Scientist: A lone arginine sits on a strand in the site, near valines, leucines and prolines. The target is a thiamine-binding protein domain-containing protein, possibly just one domain of it.

Target: MPIAELTVVPLGTKETSLSKYVADCHQILKEQDKVEYQLTPMGTVLEGDLEDIFAITQKMHEVPFENGALRVTTSLKIDDRRDKKGSMKQKLDSVESKLK

Starting 80-residue minibinder: SFLVEAYMNFLFHAFQIFKDDVRISDDPEQVLKEFVQDARYFLQQAKKEAGEEDAALIKEIERKYNRYVKEAEELAEALQ

The two are predicted to dock like this:
């Protein structure tokens, strides 16, 4: 399952109320159940499918503009492990191995 | 506090963005002014949100602010 770190930095703003930004972002995250999340002071940790991570990123990127920012720099770092996808196809039947 | 730490993180990232911007800008002085405006605002908001428990953290943010502004001024001047 992809894991991402999202950082959204508002710039050139007269109104950068972080408490309002955090509340608005939290509301966006609460209103969906496709992406698991953790808000931190350094950014937001996301876990879910790539498509859903990109969609939530786009929504969170817009929040500072809605709050009066004139420039936003957004960083998204994705750790997407697929080096085991061949072993994950039908080898889930290895669940029987825990019955040993 | 969470919010004070978040403003310190914004200050750090604003400085990284400045370093990228100033290298490719036709007007380093304008990039510097914009960075200083953002950095000052983040410091002011951190102080506004701070409680007594944040005193050491505010001192750290002030040190970072002063260092980043000085480094930004030096870099912008060097690129003239």

What meets that arginine?

Colleague: The binder's D21 forms a salt bridge with it, at target position 71. Binder helix 1 spans the site, and helix 2 lies against the target loop following L11. Structures and effects on binding alike are computed from a model's assessment of the interface, not measured.

Scientist: Trial 1 mutates the binder's helix 1: Y to H at position 7 and F to L at position 10. Y7 touches target L18 and hydrogen-bonds to its backbone; F10 touches target V9, P10 and L18.

Colleague: The modelled interface improves, making this the running best. H7 keeps only the L18 packing, L10 touches V9 and L18, and binder N9 gains a hydrogen bond to target P41's backbone. Smaller side chains may seat the helix better, though neither mutation is isolated.

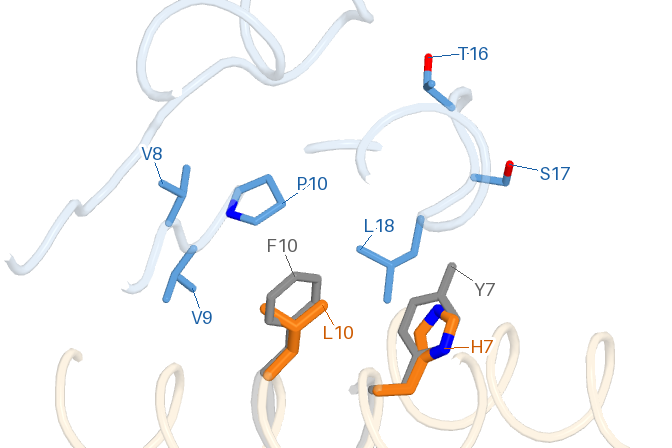
F to L at position 10 and Y to H at position 7 near target V9, P10 and L18, with old side chains gray, new ones orange and target residues blue. Only one of the repeated predictions is pictured each time, with dashes for its possible hydrogen bonds; some don't hold up in repeat predictions, and the text doesn't count them.

Scientist: Trial 2 makes A to F at position 14, D to Y at position 21 and E to Y at position 49. D21 pairs with target R71, while A14 and E49 only graze target L11 and S19.

Colleague: Predicted binding is greatly reduced, and the binder has no reliable placement. Added bulk or the missing charge could be responsible.

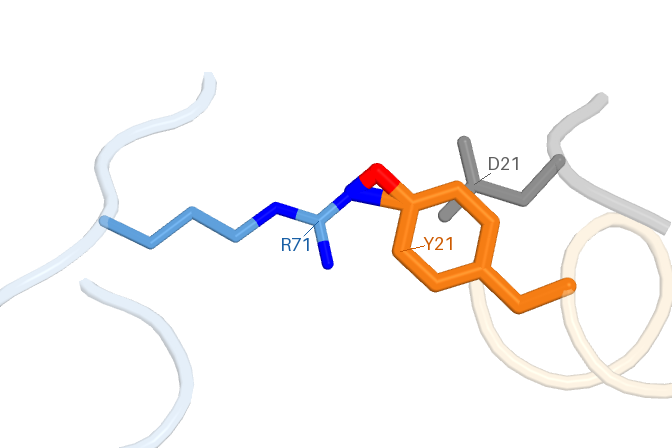
D to Y at position 21, with target R71.

Scientist: Trial 3 has N to Y at position 9, L to V at position 10 and D to R at position 38. On the target, N9 contacts P41 and M42, L10 contacts V9 and L18, and D38 touches L11 and hydrogen-bonds to G12's backbone.

Colleague: The predicted effect is negative. Y9 keeps its neighbours without the hydrogen bond, V10 misses V9, and R38 bonds to target T13's backbone instead. Binder F42 also leaves target L11, so thinner hydrophobic packing may contribute.

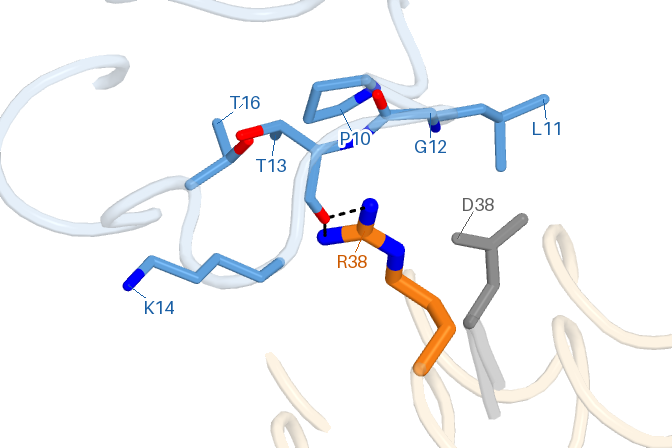
D to R at position 38, with target L11, G12 and T13.

Scientist: What about trial 4, A to S at position 6 and D to E at position 21? A6 rests on target P41, and D21 pairs with R71.

Colleague: The modelled interface deteriorates. E21 retains the salt bridge, while S6 only skims target L18 and P41. A hydroxyl may suit that nonpolar spot poorly, but the longer acid could also cost something.

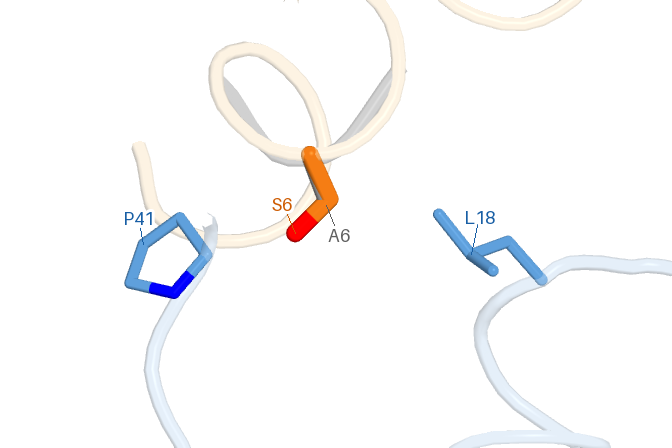
A to S at position 6, with target L18 and P41.

Scientist: Trial 5 combines A to D at position 6, against target P41, with L to I at position 10, against target V9 and L18.

Colleague: The predicted effect is strongly negative, with no dependable pose. Burying a carboxylate is costly, and isoleucine branches closer to the backbone than leucine; either might matter.

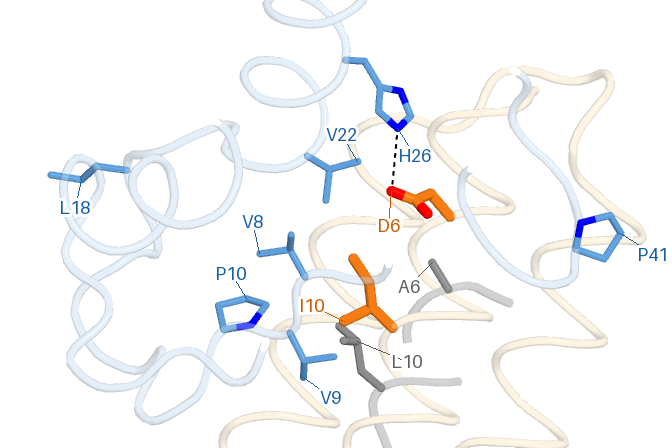
L to I at position 10 and A to D at position 6, with target V9, L18 and P41.

Scientist: In trial 6, D to N at position 21 alters R71's partner, and E to V at position 49 replaces a residue brushing target S19.

Colleague: Predicted binding is sharply reduced, and the model cannot place the binder with confidence. Asparagine has aspartate's shape without its charge, which points to the salt bridge, although V49 is not excluded.

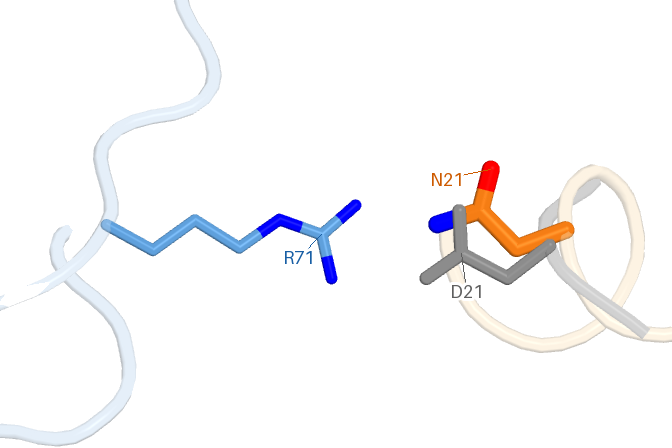
D to N at position 21, laid onto the earlier design's pose, with target R71.

Scientist: Trial 7 brings L to R at position 3, L to F at position 10 and D to R at position 21. Their current target partners are L18 and S19, V9 and L18, and R71, respectively.

Colleague: The modelled interface deteriorates severely. R3 hydrogen-bonds to S19 but leaves L18, F10 additionally reaches target Y21, and binder R21 sits close to R71. Repulsion and lost packing are plausible causes, even though binder E34 now pairs with R71.

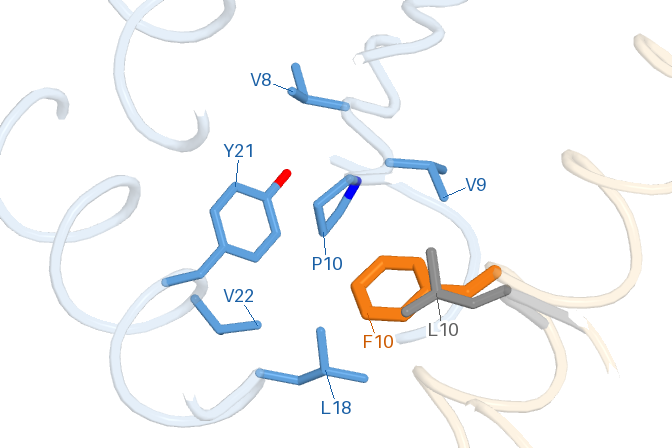
L to F at position 10, with target V9, L18 and Y21.

Scientist: Trial 8 is L to H at position 3, H to L at position 13 and A to V at position 14. L3 touches target L18 and S19, H13 touches target T7 and V9, and A14 grazes target L11.

Colleague: There is a large negative effect on predicted binding. H3 loses L18 and L13 loses T7. V14 packs against L11, but binder F42 no longer does. Exposing L18 or displacing F42 may outweigh that gain.

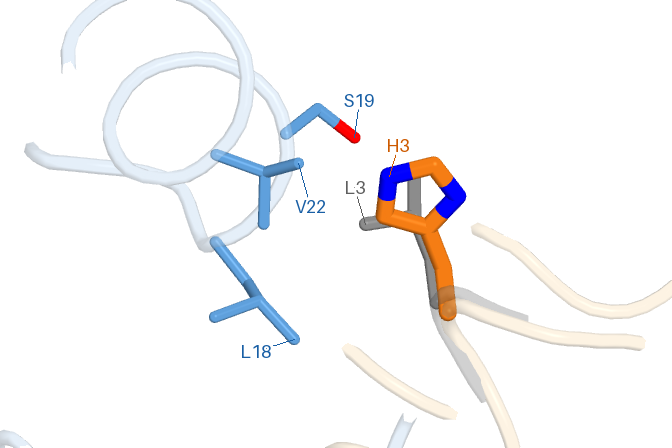
L to H at position 3, with target L18, S19 and V22.

Scientist: Trial 9 takes H to N at position 13 alone, where the histidine lies on target T7 and V9.

Colleague: Predicted binding is essentially unchanged, and H13 stays. N13 touches just V9, suggesting that the T7 contact adds little.

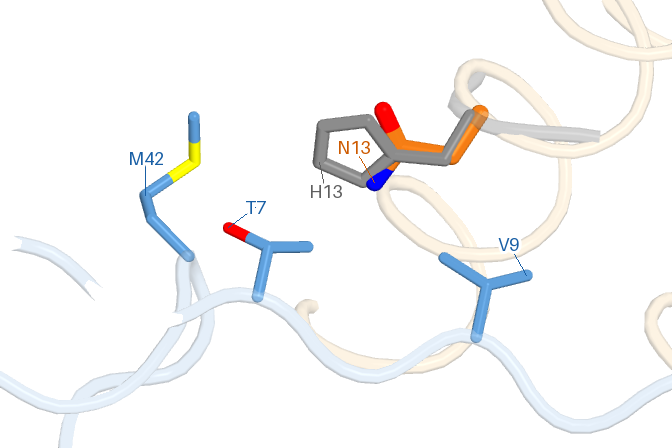
H to N at position 13, with target T7, V9 and M42.

Scientist: Trial 10 is Y to V at position 41, in helix 2. The tyrosine touches target T13 and K14 and hydrogen-bonds to T16's backbone.

Colleague: Predicted binding is improved, and V41 joins the running best. It packs against target K14 and E15, while binder H7 and F42 reach T16, H7 with a hydrogen bond. The smaller side chain probably lets the loop settle closer.

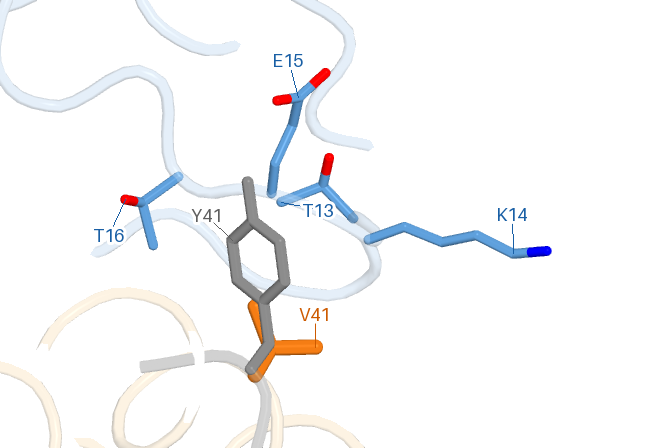
Y to V at position 41, with target T13, K14, E15 and T16.

Scientist: And trial 11, E to M at position 29, which has no lasting contact with the target?

Colleague: The predicted effect is about neutral, so E29 remains. M29 also stays clear. Binder H7 and F42 lose target T16, which suggests those contacts are dispensable.

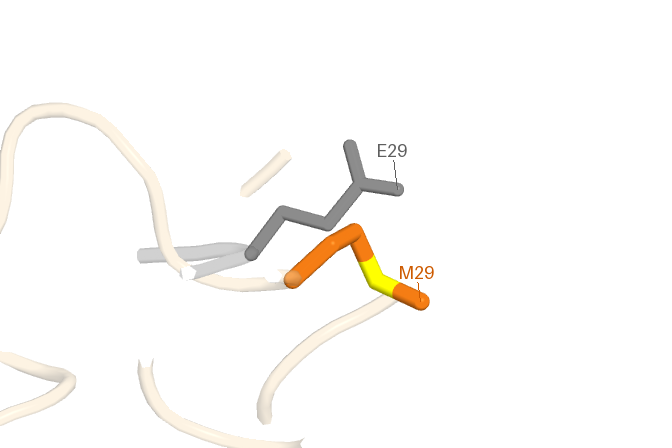
E to M at position 29, with no target residue close enough to draw.

Scientist: Trial 12 makes F to I at position 42, where the ring lies against target L11 and T16.

Colleague: The modelled interface deteriorates. I42 holds no consistent contact, and binder L3 shifts from target L18 to V22. Isoleucine is hydrophobic too, but apparently lacks the ring's reach.

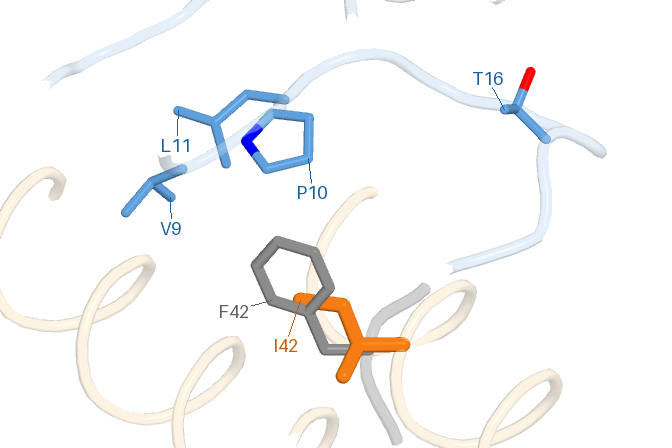
F to I at position 42, with target L11 and T16.

Scientist: Trial 13 is Q to R at position 45. The glutamine touches target E15 and T16 and hydrogen-bonds to T16's backbone.

Colleague: Predicted binding is reduced. R45 keeps the hydrogen bond but loses the packing, with no salt bridge to E15, and binder V41 leaves target K14. Arginine may be too long to fit beside this loop.

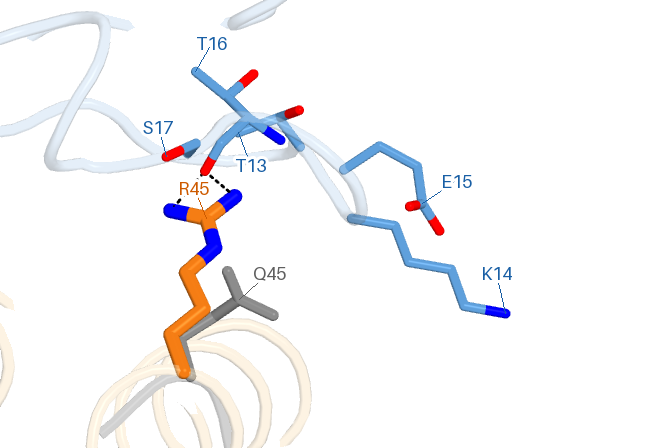
Q to R at position 45, with target K14, E15 and T16.

Scientist: Trial 14 pairs A to Q at position 6 with H to Y at position 7. A6 touches target P41; H7 touches target T16 and L18, hydrogen-bonding to T16.

Colleague: The predicted effect is heavily negative. Q6 adds L18 packing and bonds to target T40's backbone, and Y7 bonds to the backbones of T16 and L18. However, binder N9 loses its bond to P41. Larger side chains may prop the helix out of position despite their new hydrogen bonds.

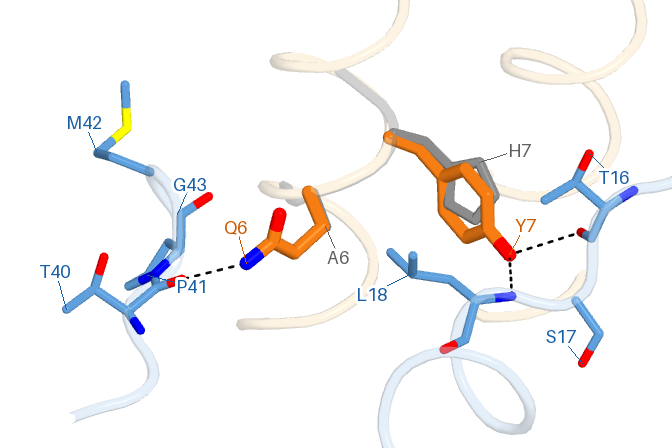
H to Y at position 7 and A to Q at position 6, with target T16, L18, T40 and P41.

Scientist: Trial 15 has A to V at position 6, A to S at position 14 and F to K at position 42. A6 meets target P41, A14 brushes L11, and F42 covers L11 and T16.

Colleague: The modelled interface deteriorates. V6 adds L18, S14 remains marginal, and K42 trades the ring's packing for a hydrogen bond to target P10's backbone. That fits a need to cover L11, though the mutations are not separated.

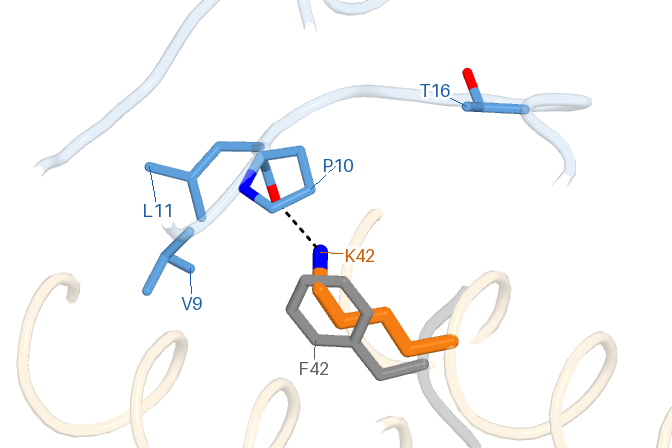
F to K at position 42, with target P10, L11 and T16.

Scientist: Trial 16 makes Q to G at position 45, E to P at position 52 and E to R at position 73. Q45 contacts target E15 and T16; both glutamates are in helix 3, without regular target contacts.

Colleague: The predicted effect is positive, and all three enter the running best. G45 hardly reaches T16, and P52 and R73 stay off the interface. The contacts don't explain the gain; extra room for the loop is one possibility.

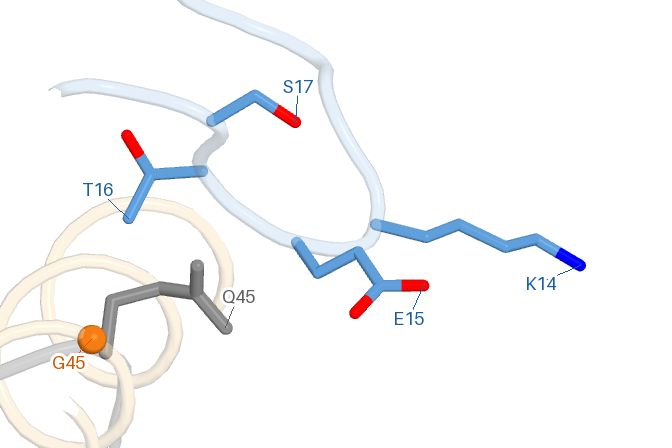
Q to G at position 45, with target E15 and T16.

Scientist: Trial 17 is N to G at position 9, D to V at position 21 and K to D at position 48. N9 bonds to target P41's backbone and touches M42, D21 pairs with R71, and K48 skims target E15.

Colleague: Predicted binding is reduced. G9 retains only glancing contact, and V21 and D48 keep none. Binder E34 picks up R71, and binder F12 and H13 engage M42, perhaps partly offsetting the lost polar links.

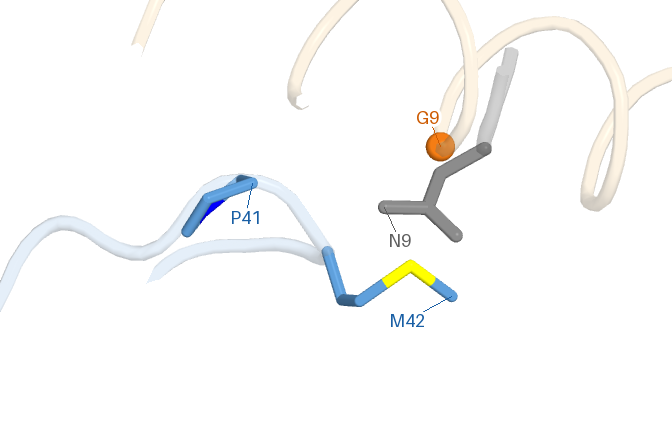
N to G at position 9, with target P41 and M42.

Scientist: Trial 18 combines F to H at position 2 with F to V at position 42. F2 nestles among target V22, L39, T40 and P41, and F42 touches target L11.

Colleague: The modelled interface deteriorates drastically. Neither replacement maintains contact, and binder L3 and A6 lose target L18 and P41. Both phenylalanines probably act as hydrophobic anchors, though only position 42 has an isolated comparison.

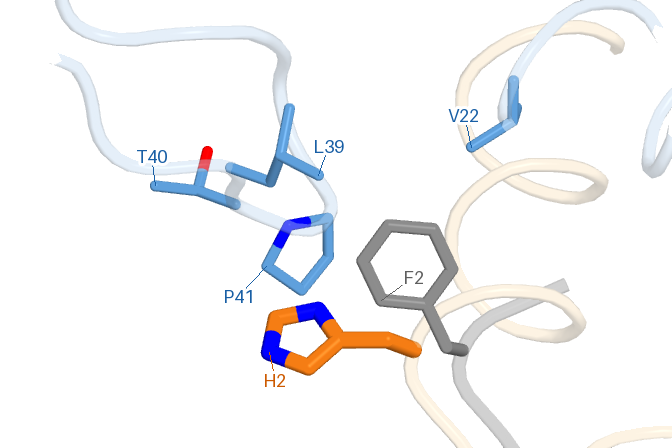
F to H at position 2, with target V22, L39, T40 and P41.

Scientist: Which design is best overall?

Colleague: The one from trial 16, carrying H7, L10, V41, G45, P52 and R73. Its modelled interface is confident, and predicted binding is greatly improved over the start.

Final sequence: SFLVEAHMNLLFHAFQIFKDDVRISDDPEQVLKEFVQDARVFLQGAKKEAGPEDAALIKEIERKYNRYVKEARELAEALQ

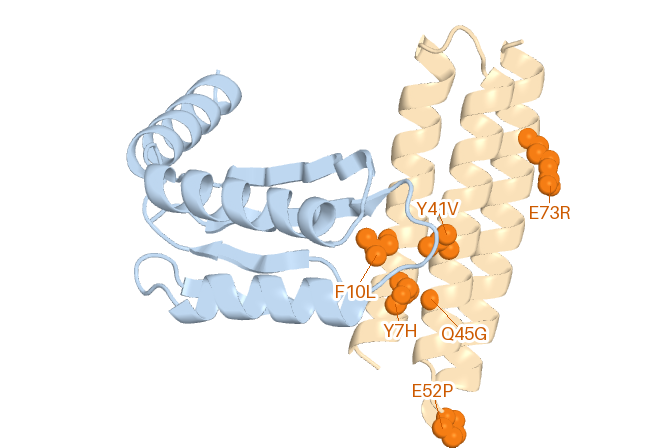
The final complex, with the target pale blue, the binder pale orange and side chains that differ from the start as orange spheres.

Scientist: So what does this target want from a binder?

Colleague: The predictions favor hydrophobic cover: binder F2 on the patch around target V22 and P41, L3 and L10 on target L18, and I17 and F42 on target L11. Around these, they favor aspartate at binder position 21 facing R71, and N9 and D38 hydrogen-bonding to the backbones of target P41 and G12.

They also favor modest side chains: alanine at binder position 6, histidine at 7, and valine at 41 and glycine at 45 beside the target loop. Position 13 accepts histidine or asparagine. They disfavor shrinking F42 or putting arginine at 45 and, on less certain evidence from combined mutations, losing F2 or L3, enlarging A6 or making it polar, or removing the negative charge at 21.